Student: The target is a YlxR domain-containing protein from Thermus: MRHVPLRMCVACRRRRPKGELLRILMTPEGFRLDPTGKLPGRGAYVCPDNPDCWAEKKLRRFAGARAKALSEALWAHLGGKDGQSTHLPAG

The starting nanobody is: QVQLQESGGGLVQAGGSLRLSCAASGRTSSIFSMGWYRQAPGKERELVATILNSGYTIYADSVRGRFTIARDNAKNTVYLQMNSLNPEDTAVYYCNAYVYNRETEKGYDYWGQGTQVTVSS

Tutor: All structures and binding effects here are computed predictions, not experimental measurements.

Student: Numbering each chain sequentially, what does phenylalanine in place of the binder's Leu52, in CDR2, do?

Tutor: It ranks far lower. Leu52 rests against the target's Leu78, whereas the variant has no reliable pose. A rigid ring may be too bulky here.

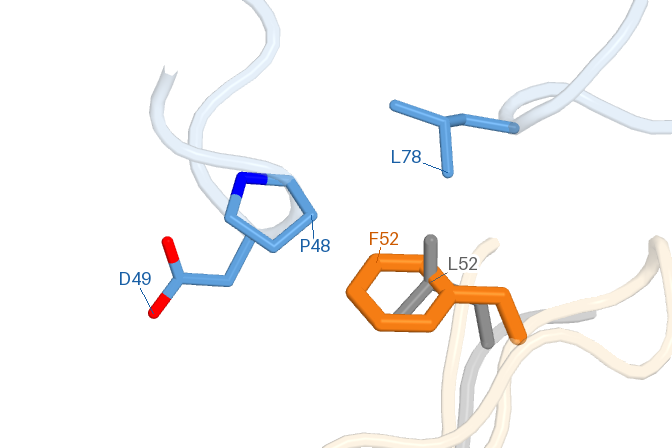
Phenylalanine in place of Leu52, with the old side chain gray, the new one orange, and target Pro48, Asp49 and Leu78 blue. Dashes in these pictures mark polar contacts in a single prediction; the text goes by what most predictions agree on, which may be fewer bonds.

Student: And tryptophan in place of Tyr100, in CDR3?

Tutor: Binding is predicted to weaken. Tryptophan keeps tyrosine's contacts with target Pro51 and Trp75 and adds Asp52, but the binder shifts, perhaps to accommodate the larger ring.

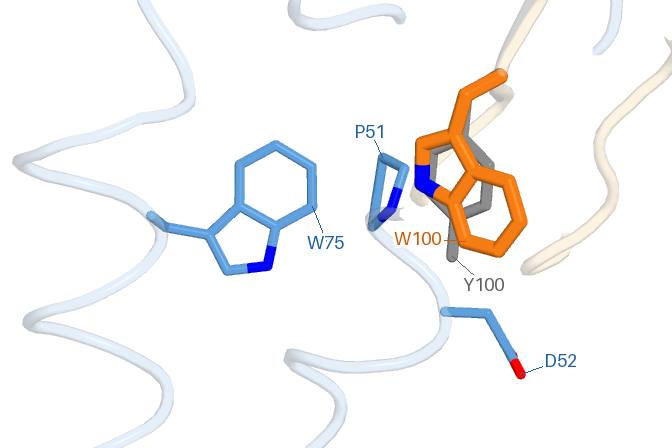
Tryptophan in place of Tyr100, with target Pro51, Asp52 and Trp75.

Student: What about histidine in place of Leu52?

Tutor: That ranks far lower than the parent sequence. No dependable pose emerges, and a polar ring probably substitutes poorly for leucine against the target's greasy Leu78.

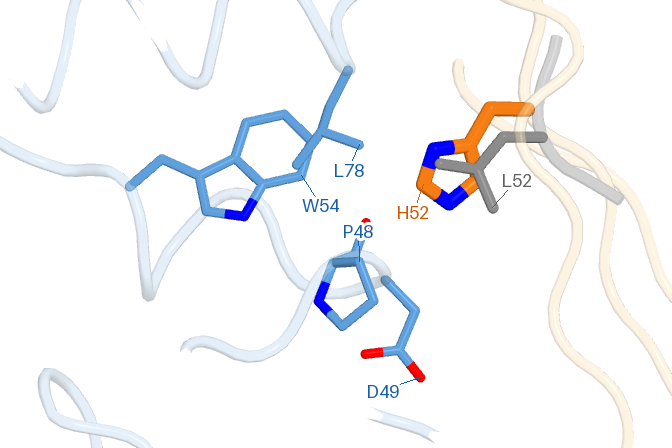
Histidine in place of Leu52, with target Pro48, Asp49, Trp54 and Leu78.

Student: Threonine in place of both Tyr100 and Arg102, in CDR3?

Tutor: Predicted binding weakens sharply. Both original residues lie against target Trp75, and Tyr100 also meets Pro51. The variant cannot be placed reliably; short threonines may not reach this patch, though their separate effects are unknown.

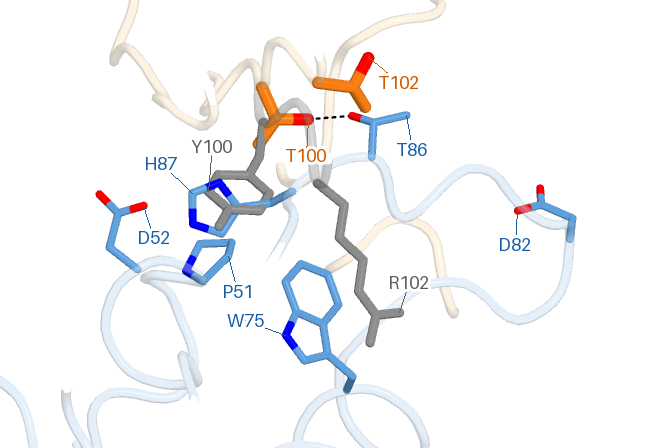
Threonine in place of Tyr100 and Arg102, with target Pro51, Asp52, Trp75 and Asp82.

Student: Phenylalanine in place of Ser29, in CDR1, with threonine in place of Leu52?

Tutor: The pair ranks far lower, with no convincing pose. Ser29 only grazes target Ser85, so losing leucine's contact with target Leu78 seems the likelier cause, but neither mutation is isolated.

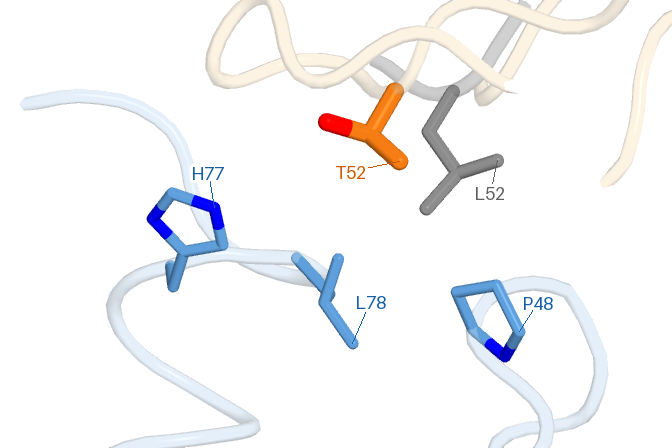
Threonine in place of Leu52, with target Pro48, His77 and Leu78.

Student: Tyrosine in place of Ser29?

Tutor: This ranks higher and becomes the parent sequence. Where serine skims target Ser85, tyrosine lies against Leu88, plausibly burying more nonpolar surface. The binder's Leu52 also gains contact with target Asp49.

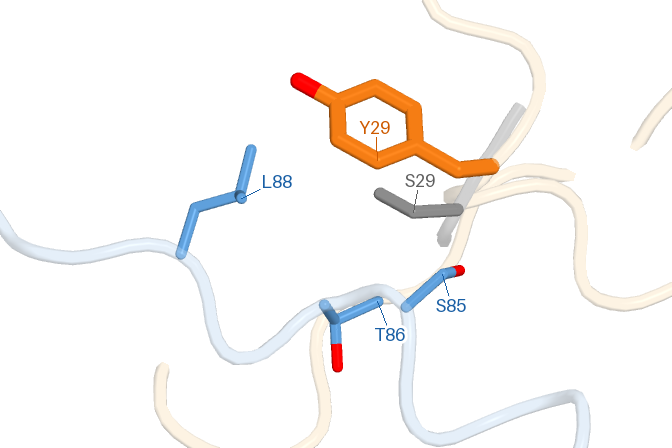
Tyrosine in place of Ser29, with target Ser85, Thr86 and Leu88.

Student: How does methionine in place of Leu52 fare?

Tutor: It is predicted to weaken binding. Methionine keeps target Asp49 but loses Leu78. New hydrogen bonds, from binder Asn53 to the target's Gly79 backbone and from binder Tyr100 to target Asp52, apparently do not compensate.

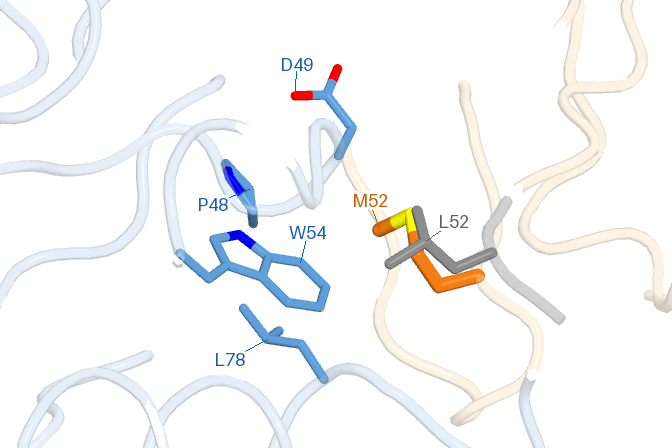
Methionine in place of Leu52, with target Pro48, Asp49, Trp54 and Leu78.

Student: Alanine in place of Ser30, in CDR1, plus leucine in place of Tyr56, in CDR2?

Tutor: Together they rank far lower, and the pose becomes uncertain. Ser30 merely brushes target Ser85 and Thr86, while Tyr56 covers target Pro48, His77 and Leu78, a surface leucine may be too small to span.

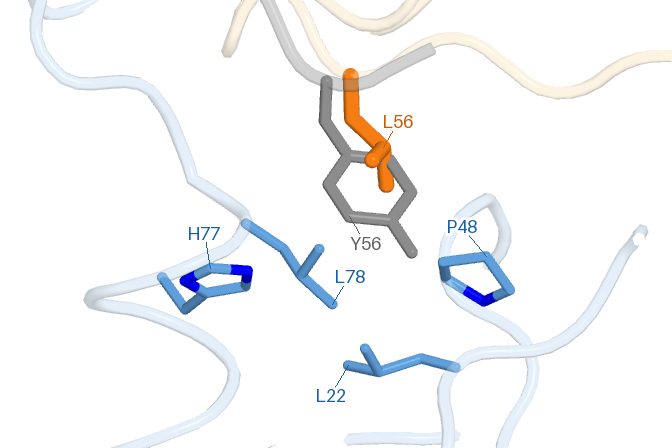
Leucine in place of Tyr56, with target Leu22, Pro48, His77 and Leu78.

Student: Tyrosine in place of Ser30?

Tutor: The ranking hardly moves, so serine stays. Its faint contact with target Ser85 and Thr86 gives way to a ring with no steady partner. Binder Tyr100 gains a hydrogen bond to target Asp52, without evident benefit.

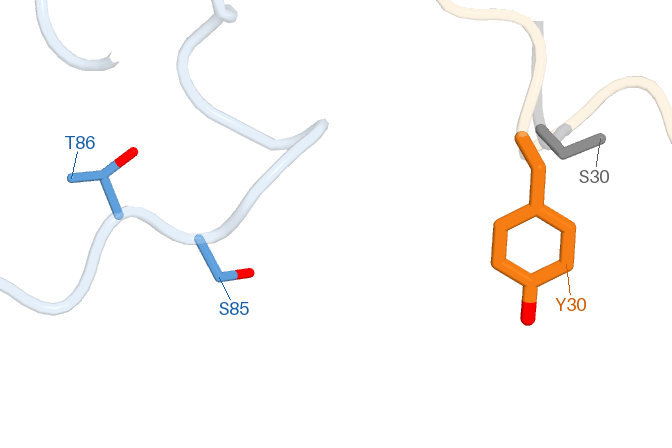
Tyrosine in place of Ser30, with target Ser85 and Thr86.

Student: Serine in place of Tyr59, in CDR2, and aspartate in place of Tyr100?

Tutor: Binding is predicted to weaken greatly, with no trustworthy pose. Tyr59 only skirts target Gly19 and Glu20, but Tyr100 leans on target Pro51 and Trp75. Swapping that ring for a negative charge near target Asp52 could be costly, although either mutation may contribute.

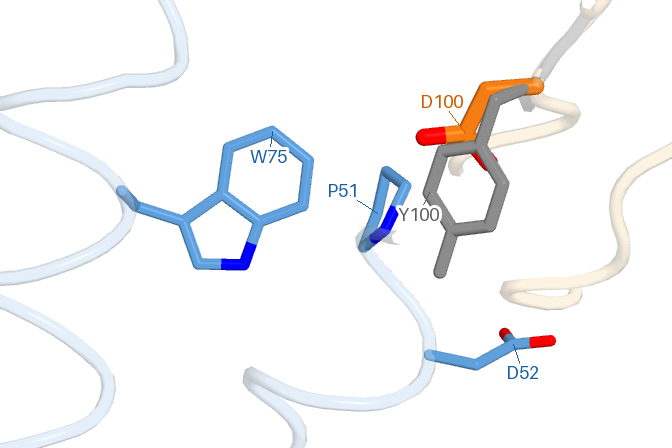
Aspartate in place of Tyr100, laid onto the parent sequence's pose, with target Pro51, Asp52 and Trp75.

Student: What about alanine in place of Ser30 by itself?

Tutor: It ranks about level and is not kept. The light contact with target Ser85 and Thr86 disappears at little cost, which points to leucine at binder position 56 as the problem in the earlier pair.

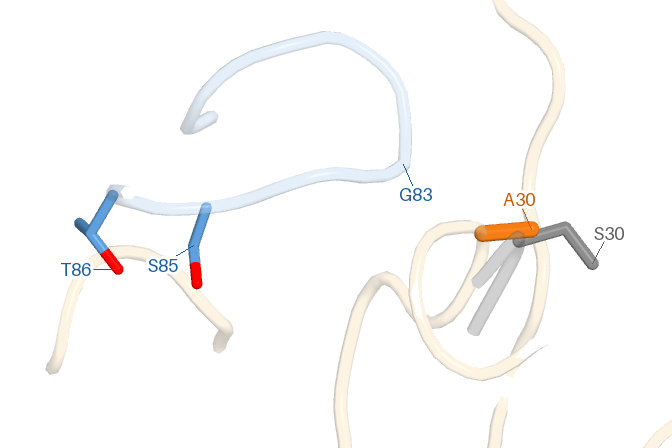
Alanine in place of Ser30, with target Gly83, Ser85 and Thr86.

Student: And arginine in place of Ser30?

Tutor: Predicted binding is essentially unchanged, and serine remains. Even this long, charged side chain finds no lasting partner where serine brushes target Ser85 and Thr86.

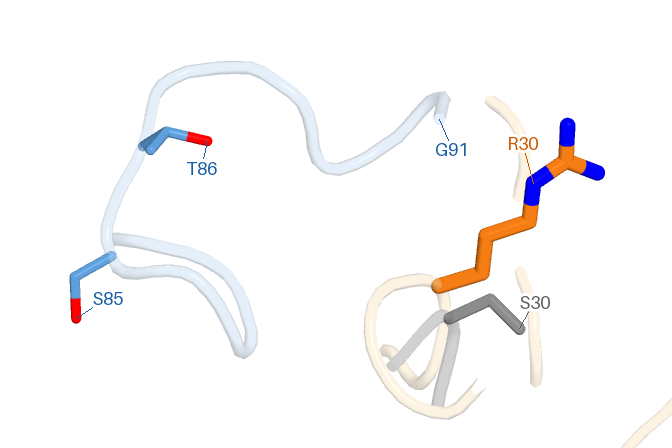
Arginine in place of Ser30, with target Ser85, Thr86 and Gly91.

Student: Glutamate in place of Phe32, in CDR1?

Tutor: That variant ranks far lower. Phenylalanine meets target Asp49, Pro51 and Trp54; glutamate retains only Pro51, and the binder shifts. Its negative charge may be unwelcome near Asp49.

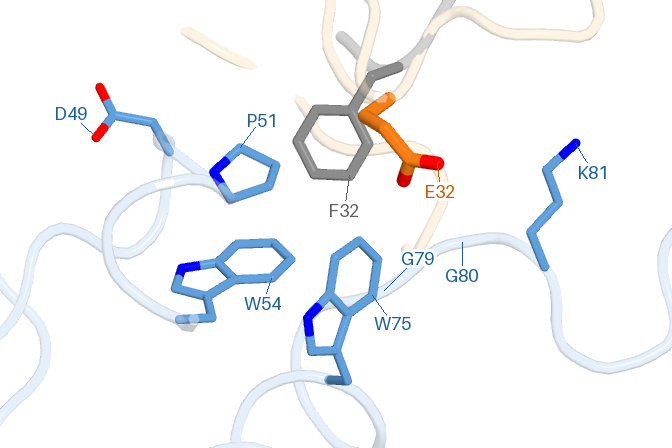
Glutamate in place of Phe32, with target Asp49, Pro51, Trp54 and Trp75.

Student: Valine in place of Ile58, in CDR2?

Tutor: Binding is predicted to strengthen, and valine joins the parent sequence. Both residues touch target Glu20, Pro48 and Asp49, but the smaller one may let the binder settle differently. As the pose shifts, binder Phe32 reaches target Trp75, binder Leu52 reaches target Trp54, and binder Tyr98 hydrogen-bonds to target Asp52. Binder Tyr56 loses target His77.

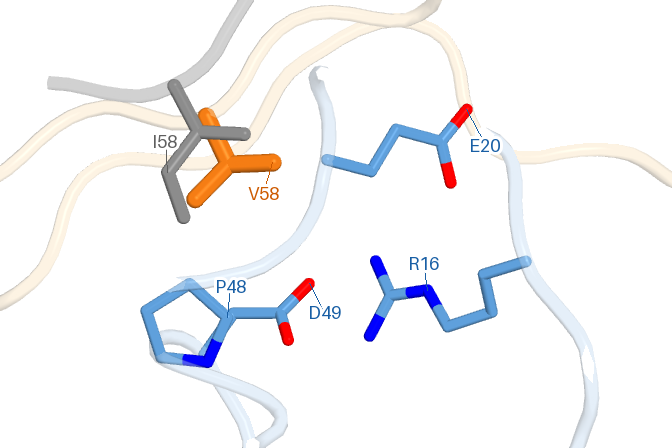
Valine in place of Ile58, with target Arg16, Glu20, Pro48 and Asp49.

Student: Serine in place of Phe32, together with methionine in place of Leu52?

Tutor: The pair ranks higher, and both carry forward. Serine gives up phenylalanine's contacts with target Trp54 and Trp75, just grazing Pro51 and Asp82. Methionine keeps target Asp49 and Trp54 and trades Leu78 for Pro51. Binder Ser54 now rests on target Leu78, and binder Arg102 hydrogen-bonds to the target's Asp82 backbone. Since methionine alone ranks lower in an earlier parent sequence, removing the ring may give it room, but neither mutation can take the credit.

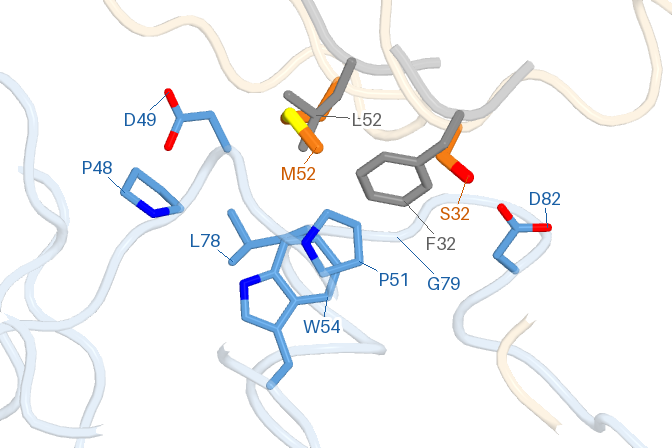
Methionine in place of Leu52 and serine in place of Phe32, with target Asp49, Pro51, Trp54, Leu78 and Asp82.

Student: Phenylalanine in place of Tyr56, with isoleucine in place of Val58?

Tutor: This ranks lower. Lacking the hydroxyl, the ring exchanges target His77 for Pro35, while isoleucine keeps valine's partners. Binder Met52 trades target Trp54 for Pro48, and binder Arg102 loses its bond to target Asp82. Either mutation could be responsible.

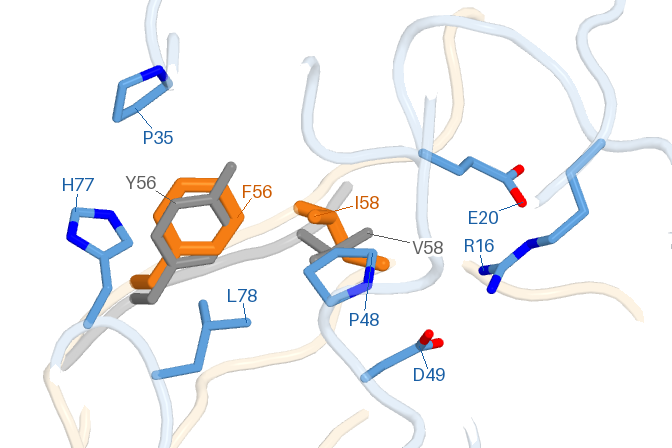
Phenylalanine in place of Tyr56 and isoleucine in place of Val58, with target Glu20, Pro35, Pro48, Asp49, His77 and Leu78.

Student: Tryptophan in place of Tyr56?

Tutor: Predicted binding weakens greatly. Tryptophan retains target Leu22, Pro48, His77 and Leu78 and adds Pro35. However, binder Thr50 loses target Asp49, and binder Arg102 loses its bond to target Asp82. The bulk may strain the fit, though these contacts hardly explain so large a drop.

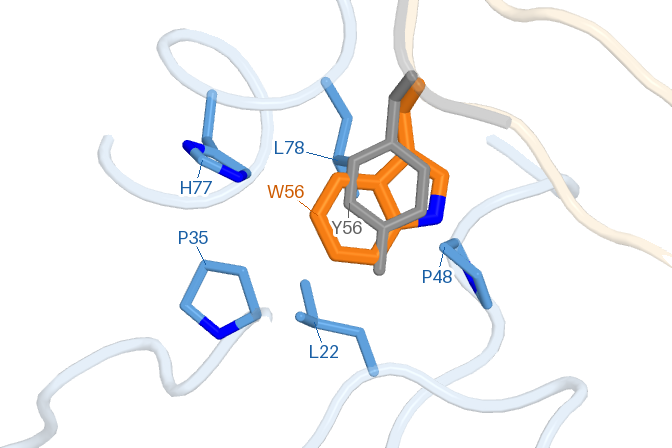
Tryptophan in place of Tyr56, with target Leu22, Pro35, Pro48, His77 and Leu78.

Student: Glycine in place of Asn53, in CDR2, and aspartate in place of Val58?

Tutor: They rank far lower. Glycine loses asparagine's hydrogen bond to target Asp82, and the binder adopts a different pose. Position 58 leaves target Glu20, Pro48 and Asp49 for Ala55 and Lys57, hydrogen-bonding to the latter's backbone. Repulsion from the acidic patch is plausible, but the two effects cannot be separated.

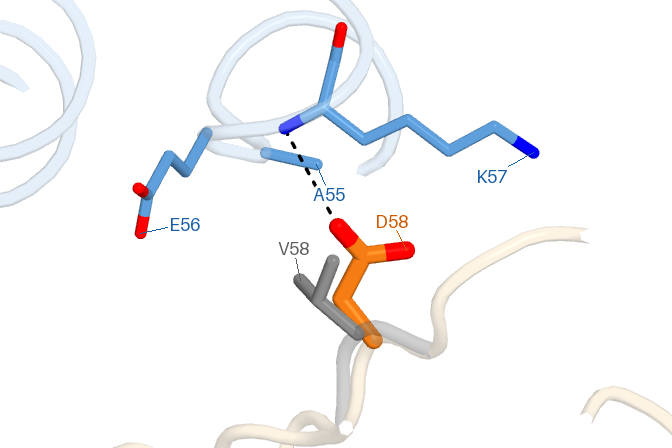
Aspartate in place of Val58, with the old binder laid onto the new pose beside target Ala55, Glu56 and Lys57.

Student: Which design ranks highest overall?

Tutor: The one with tyrosine in place of Ser29, serine in place of Phe32, methionine in place of Leu52 and valine in place of Ile58. It ranks far higher than the start, with a confidently predicted interface: QVQLQESGGGLVQAGGSLRLSCAASGRTYSISSMGWYRQAPGKERELVATIMNSGYTVYADSVRGRFTIARDNAKNTVYLQMNSLNPEDTAVYYCNAYVYNRETEKGYDYWGQGTQVTVSS

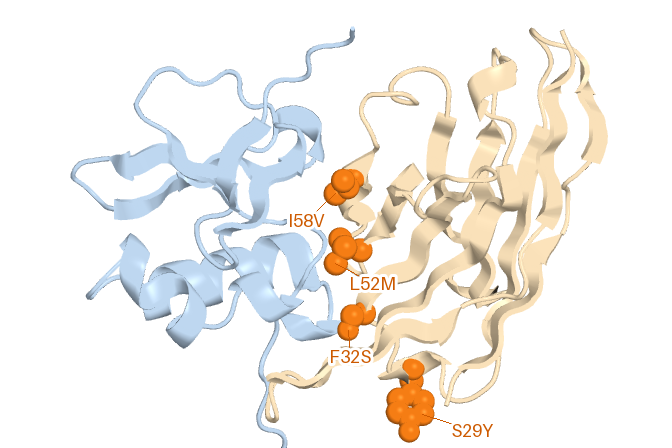
The final complex, with the target pale blue, the binder pale orange and side chains that differ from the start as orange spheres.

Student: So what does this target want from a binder?

Tutor: The predictions favor a closely fitted CDR2: tyrosine at 56 against target Leu22, Pro48, His77 and Leu78, and small, nonpolar valine at 58 beside target Glu20 and Asp49. Position 52 suits a nonpolar side chain without a ring, leucine alongside Phe32 or methionine alongside Ser32. In CDR3, tyrosines at 98 and 100 engage target Pro51 and Asp52, while binder Tyr100 and Arg102 lie against target Trp75.

Polar links complete the modelled interface. Binder Arg102 forms a salt bridge with target Glu72, binder Asn53 and Arg102 hydrogen-bond to target Asp82, and binder Ser54 and framework Arg64 hold the target's backbone. Tyrosine is favored at binder position 29, though it is not among the final design's main contacts, and position 30 is tolerant.

The predictions disfavor rings at binder position 52, tryptophan at 56 or 100, and glutamate at 32. Less certainly, because the evidence comes from paired mutations, they also argue against shrinking Tyr56 or Tyr100 and against aspartate at 58 or 100, facing an already acidic surface.